# Substitutions in a nanobody against an Agrococcus TfoX domain protein

The target was a TfoX N-terminal domain-containing protein from Agrococcus, and the sequence used may represent one domain of it.

Target sequence: MPNRPETLERILAALDPLPIRLQSMFGEHALYCDDRIFAFVCDDTLLLKLVPEAAELTEPLARGEAYPGSKPYGIVEVDRLGDVDWLHETVQTIAATQVPKPRKPSAARSAKPGR

Starting nanobody: QVQLVESGGGLVQPGGSLRLSCAASGFASAGLIISSMGWFRQAPGQGLEAVAAIDIDGDMIYYADSVKGRFTISRDNSKNTLYLQMNSLRAEDTAVYYCAAEASPRGNPVELIYYWGQGTLVTVSS

Predicted starting complex, target first:
């Protein structure tokens, strides 16, 4: 199922003011912080990449697959989006382990000074 | 004008190969940013099936279970061209194959607009 715009907007609002870039593939999405991928959104569900550096932060999360047979991801339940300090620390910790993948400038709404 | 143009379809024997191409043009001048491209197919009397897809940065790649290991999606970023290498073709791969692009207006990445090519027929038959 394609992600609903309302779901994406709620997730993006919880991540503000981190420098987030949203990339879609036919209704499913990848999320980048400072051009470093940290999560996917599939079927309206935020799925965090599991990395050893964030293991204590992600340990409480249930595990799920992005698609059948994929590696496991940490499921972020809707109520955890309100835990902003945990969310931002976790996202930044995951993103810091990733190689940046910049691309040509995205739409103006997502292109902030300092990106 | 926004356009997707497929090529490379045709008649092939089982076990054979084909390479489909899809050239995308006109998106930037229309204020659109392509987020992903993909191949979809429709066999006679069947619904539309997603075959393979790839995001513009190559971070996400999808294959239908029925084509995994036989088909390879790829993209030439410099030419805005999508490819589908189809190997070990089977009769059940017979379909019209459509190129599709997902795009957003500049400044509104949550708004998704879908564009389709005209389709190219692939027939796998003895």
């Amino acid at each position: 199922m394609p992600n609903r715009p309302e779901t994406l907007e709620r997730i993006l609002a919880a991540l503000d003011p981190l420098p987030i870039r949203l990339q879609s593939m036919f209704g499913e999405h990848a999320l980048y912080c400072d051009d470093r991928i940290f999560a996917f959104v599939c079927d309206d569900t935020l799925l965090l990449k599991l990395v050893p550096e964030a293991a204590e932060l992600t340990e409480p999360l249930a595990r799920g697959e992005a698609y059948p047979g994929s590696k496991p991801y940490g499921i972020v339940e809707v109520d955890r989006l309100g835990d902003v300090d945990w969310l931002h620390e976790t996202v930044q910790t995951i993103a810091a382990t990733q190689v940046p993948k910049p691309r040509k400038p995205s739409a103006a709404r997502s292109a902030k000074p300092g990106r | 004008q926004v356009q997707l143009v497929e090529s490379g379809g045709g008649l092939v024997q089982p076990g054979g190969s084909l390479r489909l191409s899809c050239a995308a043009s006109g998106f930037a001048s229309a204020g659109l940013i392509i987020s992903s491209m993909g191949w979809f197919r429709q066999a006679p009397g069947q619904g539309l099936e997603a075959v393979a897809a790839i995001d513009i940065d190559g971070d996400m790649i999808y294959y239908a279970d029925s084509v995994k290991g036989r088909f390879t999606i790829s993209r030439d970023n410099s030419k805005n061209t999508l490819y589908l290498q189809m190997n070990s073709l089977r009769a059940e791969d017979t379909a019209v194959y459509y190129c599709a692009a997902e795009a957003s207006p500049r400044g509104n990445p949550v708004e998704l607009i879908y564009y389709w090519g005209q389709g190219t027929l692939v027939t796998v038959s003895s």

The site centered on a target strand, R21 to M25, and the F26–G27 loop after it. Around them lay further strand residues, including A30 and Y32, a helix carrying L8, and the basic loop residues K101 and R103. Numbering is sequential along each chain and follows no antibody scheme. All structures and outcomes here are computed predictions, plausible but untested by experiment.

## Mutant 1: I56->V

Binder I56, in CDR2, only grazed target Q23. With valine there, computed binding was essentially unchanged, and the starting design remained the running best. V56 kept the same marginal contact, so the lost methyl group probably contributed little.

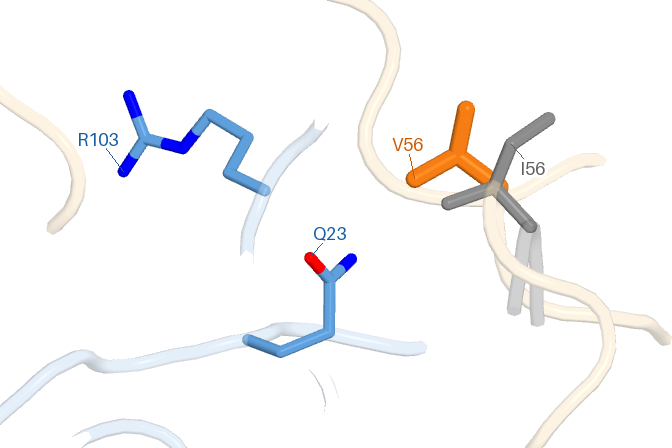
I56->V beside target Q23 and R103, with the old side chain in gray, the new one in orange and target residues in blue. Only one of the repeated predictions is pictured each time, with dashes for its possible hydrogen bonds; some don't hold up in repeat predictions, and the text doesn't count them.

## Mutant 2: S36->M

In CDR1, S36 lay against target M25 and F26 and hydrogen-bonded to the F26 backbone. The methionine mutant ranked far lower and was dropped. It could not be placed reliably on the target. Methionine lacks the serine hydroxyl and is much longer, so it may have both lost the hydrogen bond and crowded the target loop.

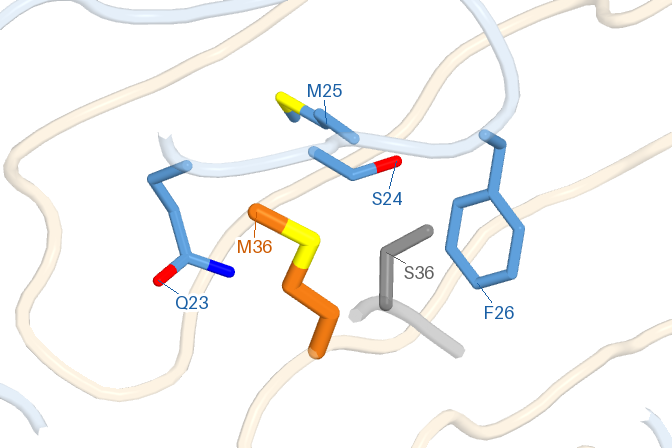
S36->M with target Q23, S24, M25 and F26.

## Mutant 3: G107->P

G107 of CDR3 had no consistent contact with the target. Computed binding went down with proline, and glycine stayed. No dependable bound structure emerged. Lost contacts could not explain the result, though proline may have excluded a backbone conformation that CDR3 needed.

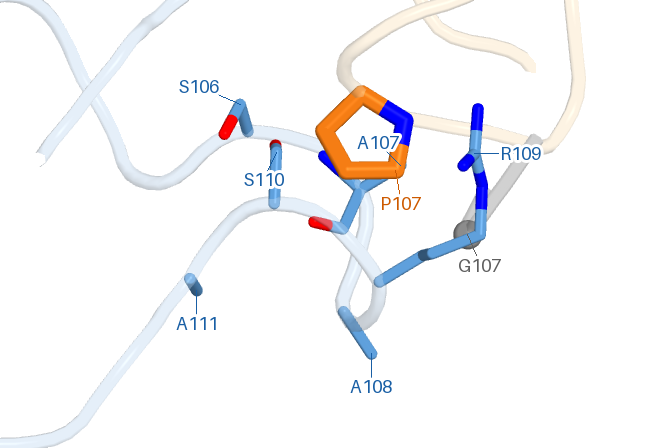
G107->P laid onto the earlier design's pose, near target residues S106 through A111.

## Mutant 4: V110->Y

Binder V110, also in CDR3, rested on L8 of the target helix. Tyrosine was expected to hurt binding and was not kept. The mutant's position on the target was uncertain, but a large ring with a polar tip may have fitted poorly against this helix.

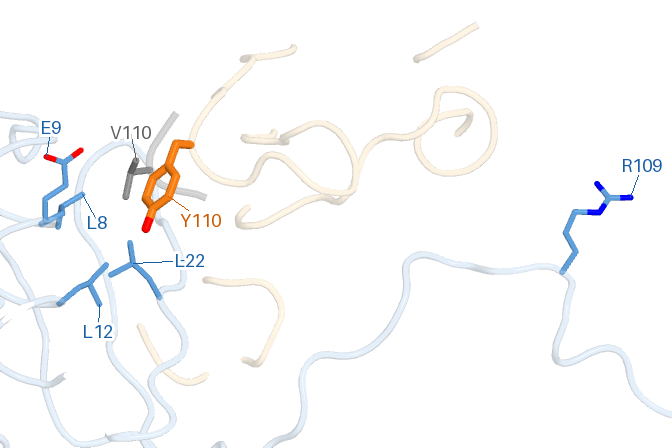
Binder V110->Y with target L8, E9, L12, L22 and R109.

## Mutant 5: Y114->Q

The CDR3 residue Y114 packed against target F26. Replacing it with glutamine gave a mutant that ranked lower than the running best, with no well-defined binding arrangement. A flexible, polar amide was probably a poor replacement for an aromatic surface next to phenylalanine.

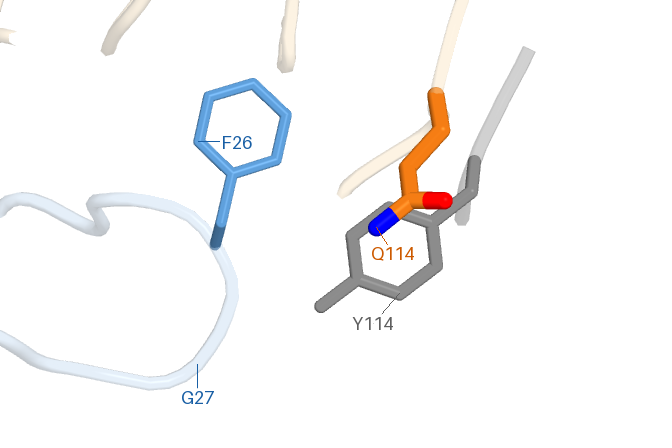
Y114->Q beside target F26 and G27.

## Mutant 6: G38->M/R106->W

Binder G38, in CDR1, made a faint contact with target F26, while binder R106, in CDR3, brushed target S106 and A108. Together the substitutions sent computed binding sharply down, and both were discarded. The modelled complex was too uncertain to show new contacts. Methionine may have taken space needed by target F26, or tryptophan may have disturbed CDR3, but this mutant could not separate the two.

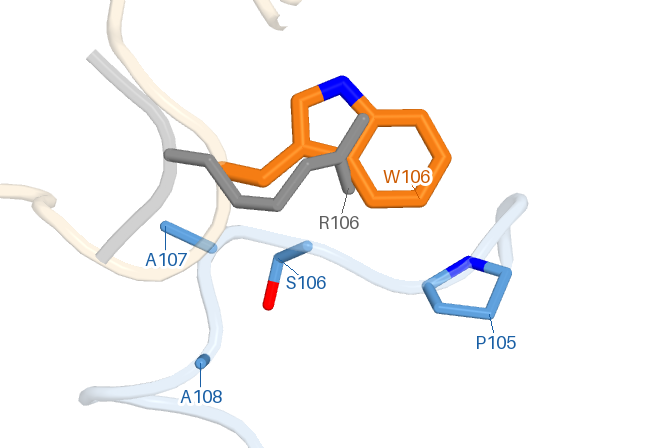
Binder R106->W overlaid on the earlier design's pose, with target P105, S106, A107 and A108.

## Mutant 7: I33->V

I33 of CDR1 had no stable partner on the target in the starting design. The valine mutant ranked about level with it, so isoleucine was retained. V33 found no steady contact either, consistent with a peripheral position that tolerated a small trim.

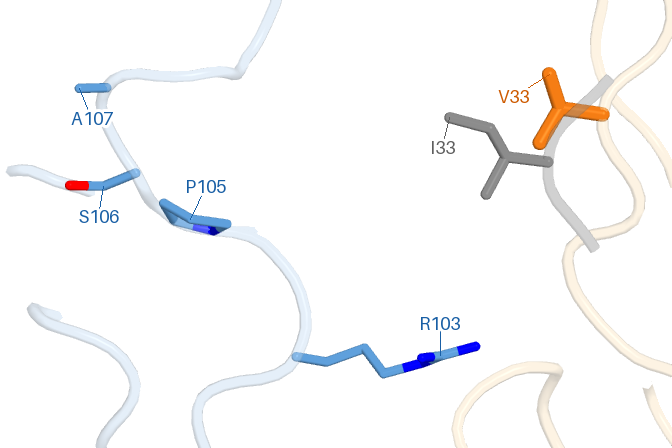
I33->V near target R103, P105, S106 and A107.

## Mutant 8: I34->L/D57->I

In CDR1, I34 made no sustained target contact. In CDR2, D57 formed a salt bridge with target R21 and lay against target R103. Computed binding went up, and this double mutant became the running best.

L34 still had no steady partner, whereas I57 gave up the salt bridge and packed against target Q23, Y32 and K101. The tyrosine ring and the methylene groups of glutamine and lysine offer nonpolar surface, and covering it may have been worth more than the charge pair. The contacts pointed toward position 57, but neither substitution was tested alone.

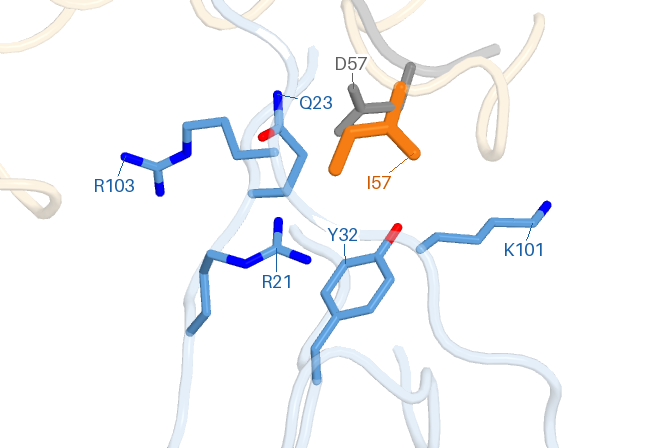
D57->I among target R21, Q23, Y32, K101 and R103.

## Mutant 9: P109->V

P109 in CDR3 sat against target L22. On the L34/I57 background, valine was expected to hurt binding, and proline was kept.

V109 touched target L22, S24 and H29, and binder D65 gained a contact with target P68. However, the hydrogen bonds from binder S36 and E102 to the backbones of target F26 and G27, respectively, disappeared, as did the contact between binder V110 and target L8. Proline's rigidity probably held CDR3 in a shape that supported these interactions, and extra local packing apparently did not make up for them.

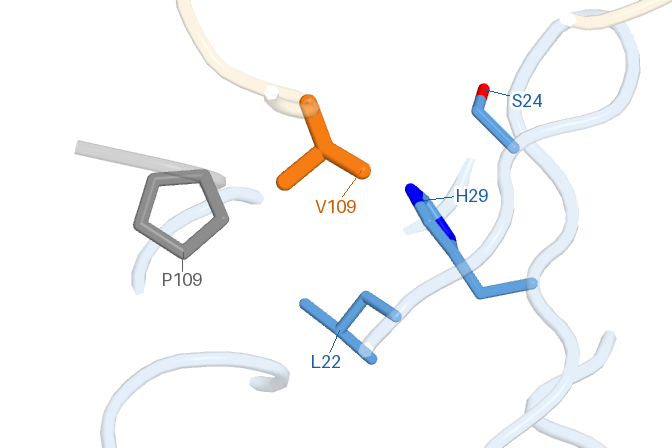
P109->V with target L22, S24 and H29.

## Mutant 10: V110->Y on the L34/I57 background

Binder V110 still contacted target L8 in the running best. The tyrosine mutant ranked lower and was set aside.

This time a bound arrangement could be read, and the nanobody had shifted. Y110 only skimmed target L12 and L22, while binder K68 gained a hydrogen bond to the backbone of target P68. This suggested that the ring could not settle where valine had been.

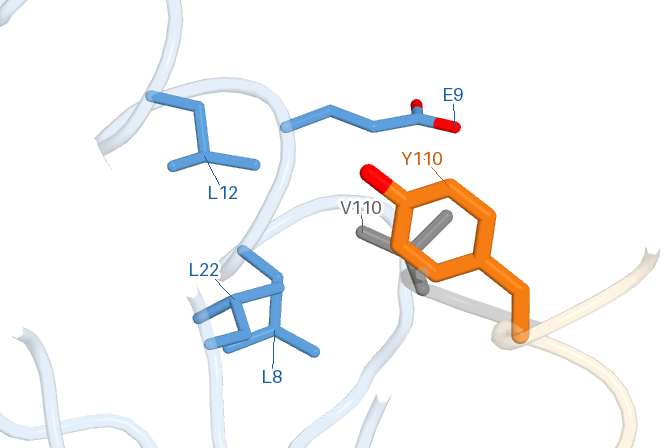
V110->Y beside target L8, E9, L12 and L22.

## Mutant 11: E102->L/L112->W

Binder E102, in CDR3, hydrogen-bonded to target S24 and to the backbones of F26 and G27, and also packed against F26. L112, in the same binder loop, lightly touched target S24, G27 and H29. Computed binding went down steeply, leaving the running best as it was.

No trustworthy placement was found. A leucine side chain cannot make glutamate's hydrogen bonds, which offered a likely explanation, although the bulk of tryptophan could also have been responsible.

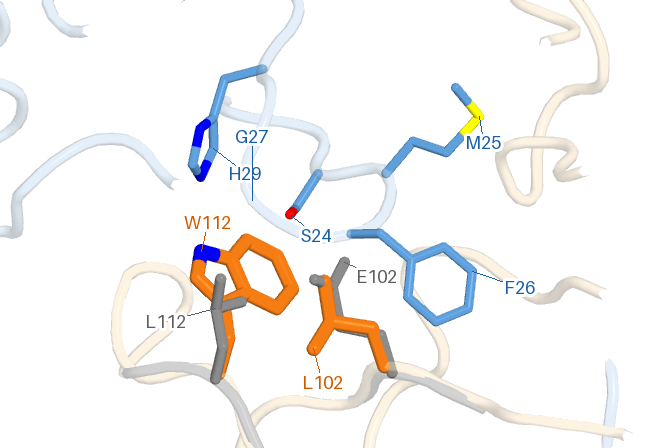
E102->L/L112->W laid onto the earlier design's pose, with target S24, M25, F26, G27 and H29.

## Mutant 12: G38->F

Binder G38 lay just within reach of target F26. With phenylalanine as the only substitution, the mutant ranked far lower and was rejected. Its binding geometry was unresolved. Glycine probably left room for the target's ring, and filling that room would also fit the result of mutant 6, which carried methionine here.

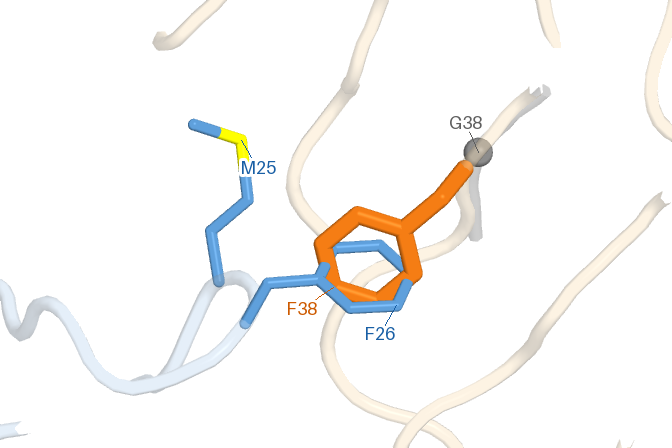
G38->F superimposed on the earlier design's pose, next to target M25 and F26.

## Mutant 13: S36->I

Binder S36 retained its packing with target M25 and F26 and its hydrogen bond to the F26 backbone. Isoleucine was expected to hurt binding badly, so serine stayed. The mutant had no reliable docked position. Branched isoleucine and flexible methionine had now fared alike, suggesting a need for small size, a hydroxyl, or both.

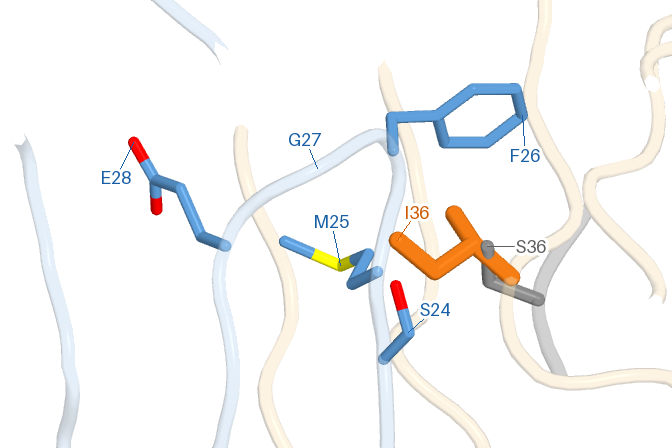
S36->I placed on the earlier design's pose, with target residues S24 through E28.

## Mutant 14: I61->Q

I61 of CDR2 made only a glancing contact with target M25. Glutamine ranked higher and joined L34 and I57 in the running best.

Q61 touched target M25 just as lightly, while binder I57 gained packing against target R103. The local contacts did not explain the gain. A polar side chain may have suited this edge position or subtly adjusted CDR2.

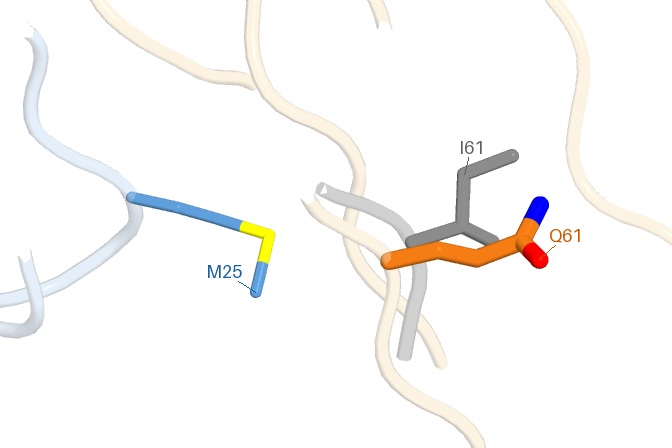
I61->Q beside target M25.

## Mutant 15: V110->I

Binder V110 had target L8 as its packing partner. With isoleucine, computed binding went up, and the substitution was carried forward.

I110 kept the contact with target L8 and added P5 and E9 along the same helix. One extra carbon on a similarly branched side chain probably extended the packing without the poor fit inferred for tyrosine.

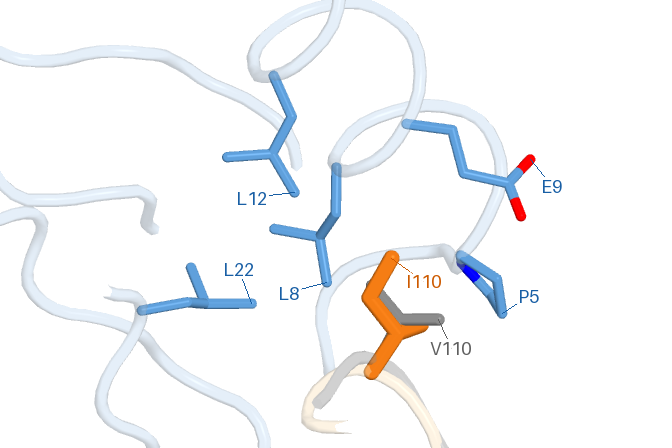
V110->I with target P5, L8, E9, L12 and L22.

## The combined design: I34->L/D57->I/I61->Q/V110->I

Mutant 15 was the overall best. It ranked far higher than the starting nanobody, and its interface was predicted with confidence.

Final sequence: QVQLVESGGGLVQPGGSLRLSCAASGFASAGLILSSMGWFRQAPGQGLEAVAAIDIIGDMQYYADSVKGRFTISRDNSKNTLYLQMNSLRAEDTAVYYCAAEASPRGNPIELIYYWGQGTLVTVSS

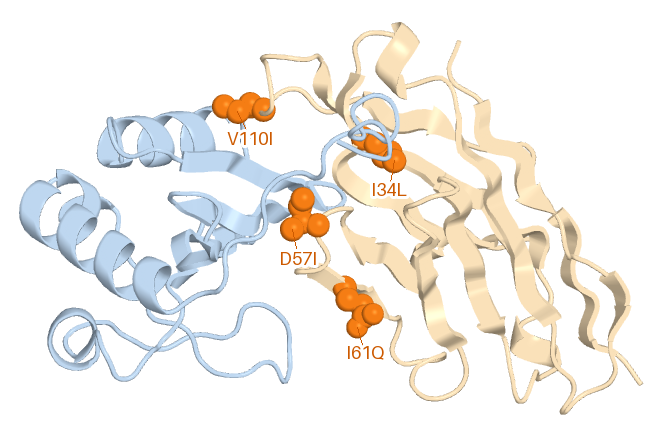
The final complex, with the target in pale blue, the binder in pale orange and the side chains that differ from the start as orange spheres.

## What the predictions favored

The predictions favored a close-fitting pocket around target F26, formed by binder S36, F40, A53, A100, E102 and Y114. They preferred a small hydrogen-bonding residue at binder position 36, glycine at 38 and an aromatic ring at 114. Binder E102 supplied hydrogen bonds to target S24 and the F26–G27 backbone and appeared worth keeping, though it was never changed alone. The backbone hydrogen bond from binder S35 to target Q23 and the broad packing of binder M60 were present in both the starting and final designs, but neither position was varied.

Around that core, the favored design had a medium-sized branched aliphatic residue, I110, against the target helix, and polar glutamine at 61. It also had nonpolar I57, introduced together with L34, against target Q23, Y32, K101 and R103, while binder D59 kept a salt bridge to target K101.

The predictions argued against bulky side chains at binder positions 36 and 38, tyrosine at 110 and glutamine at 114. They also favored leaving binder G107 and P109 in place, probably to preserve the shape of CDR3.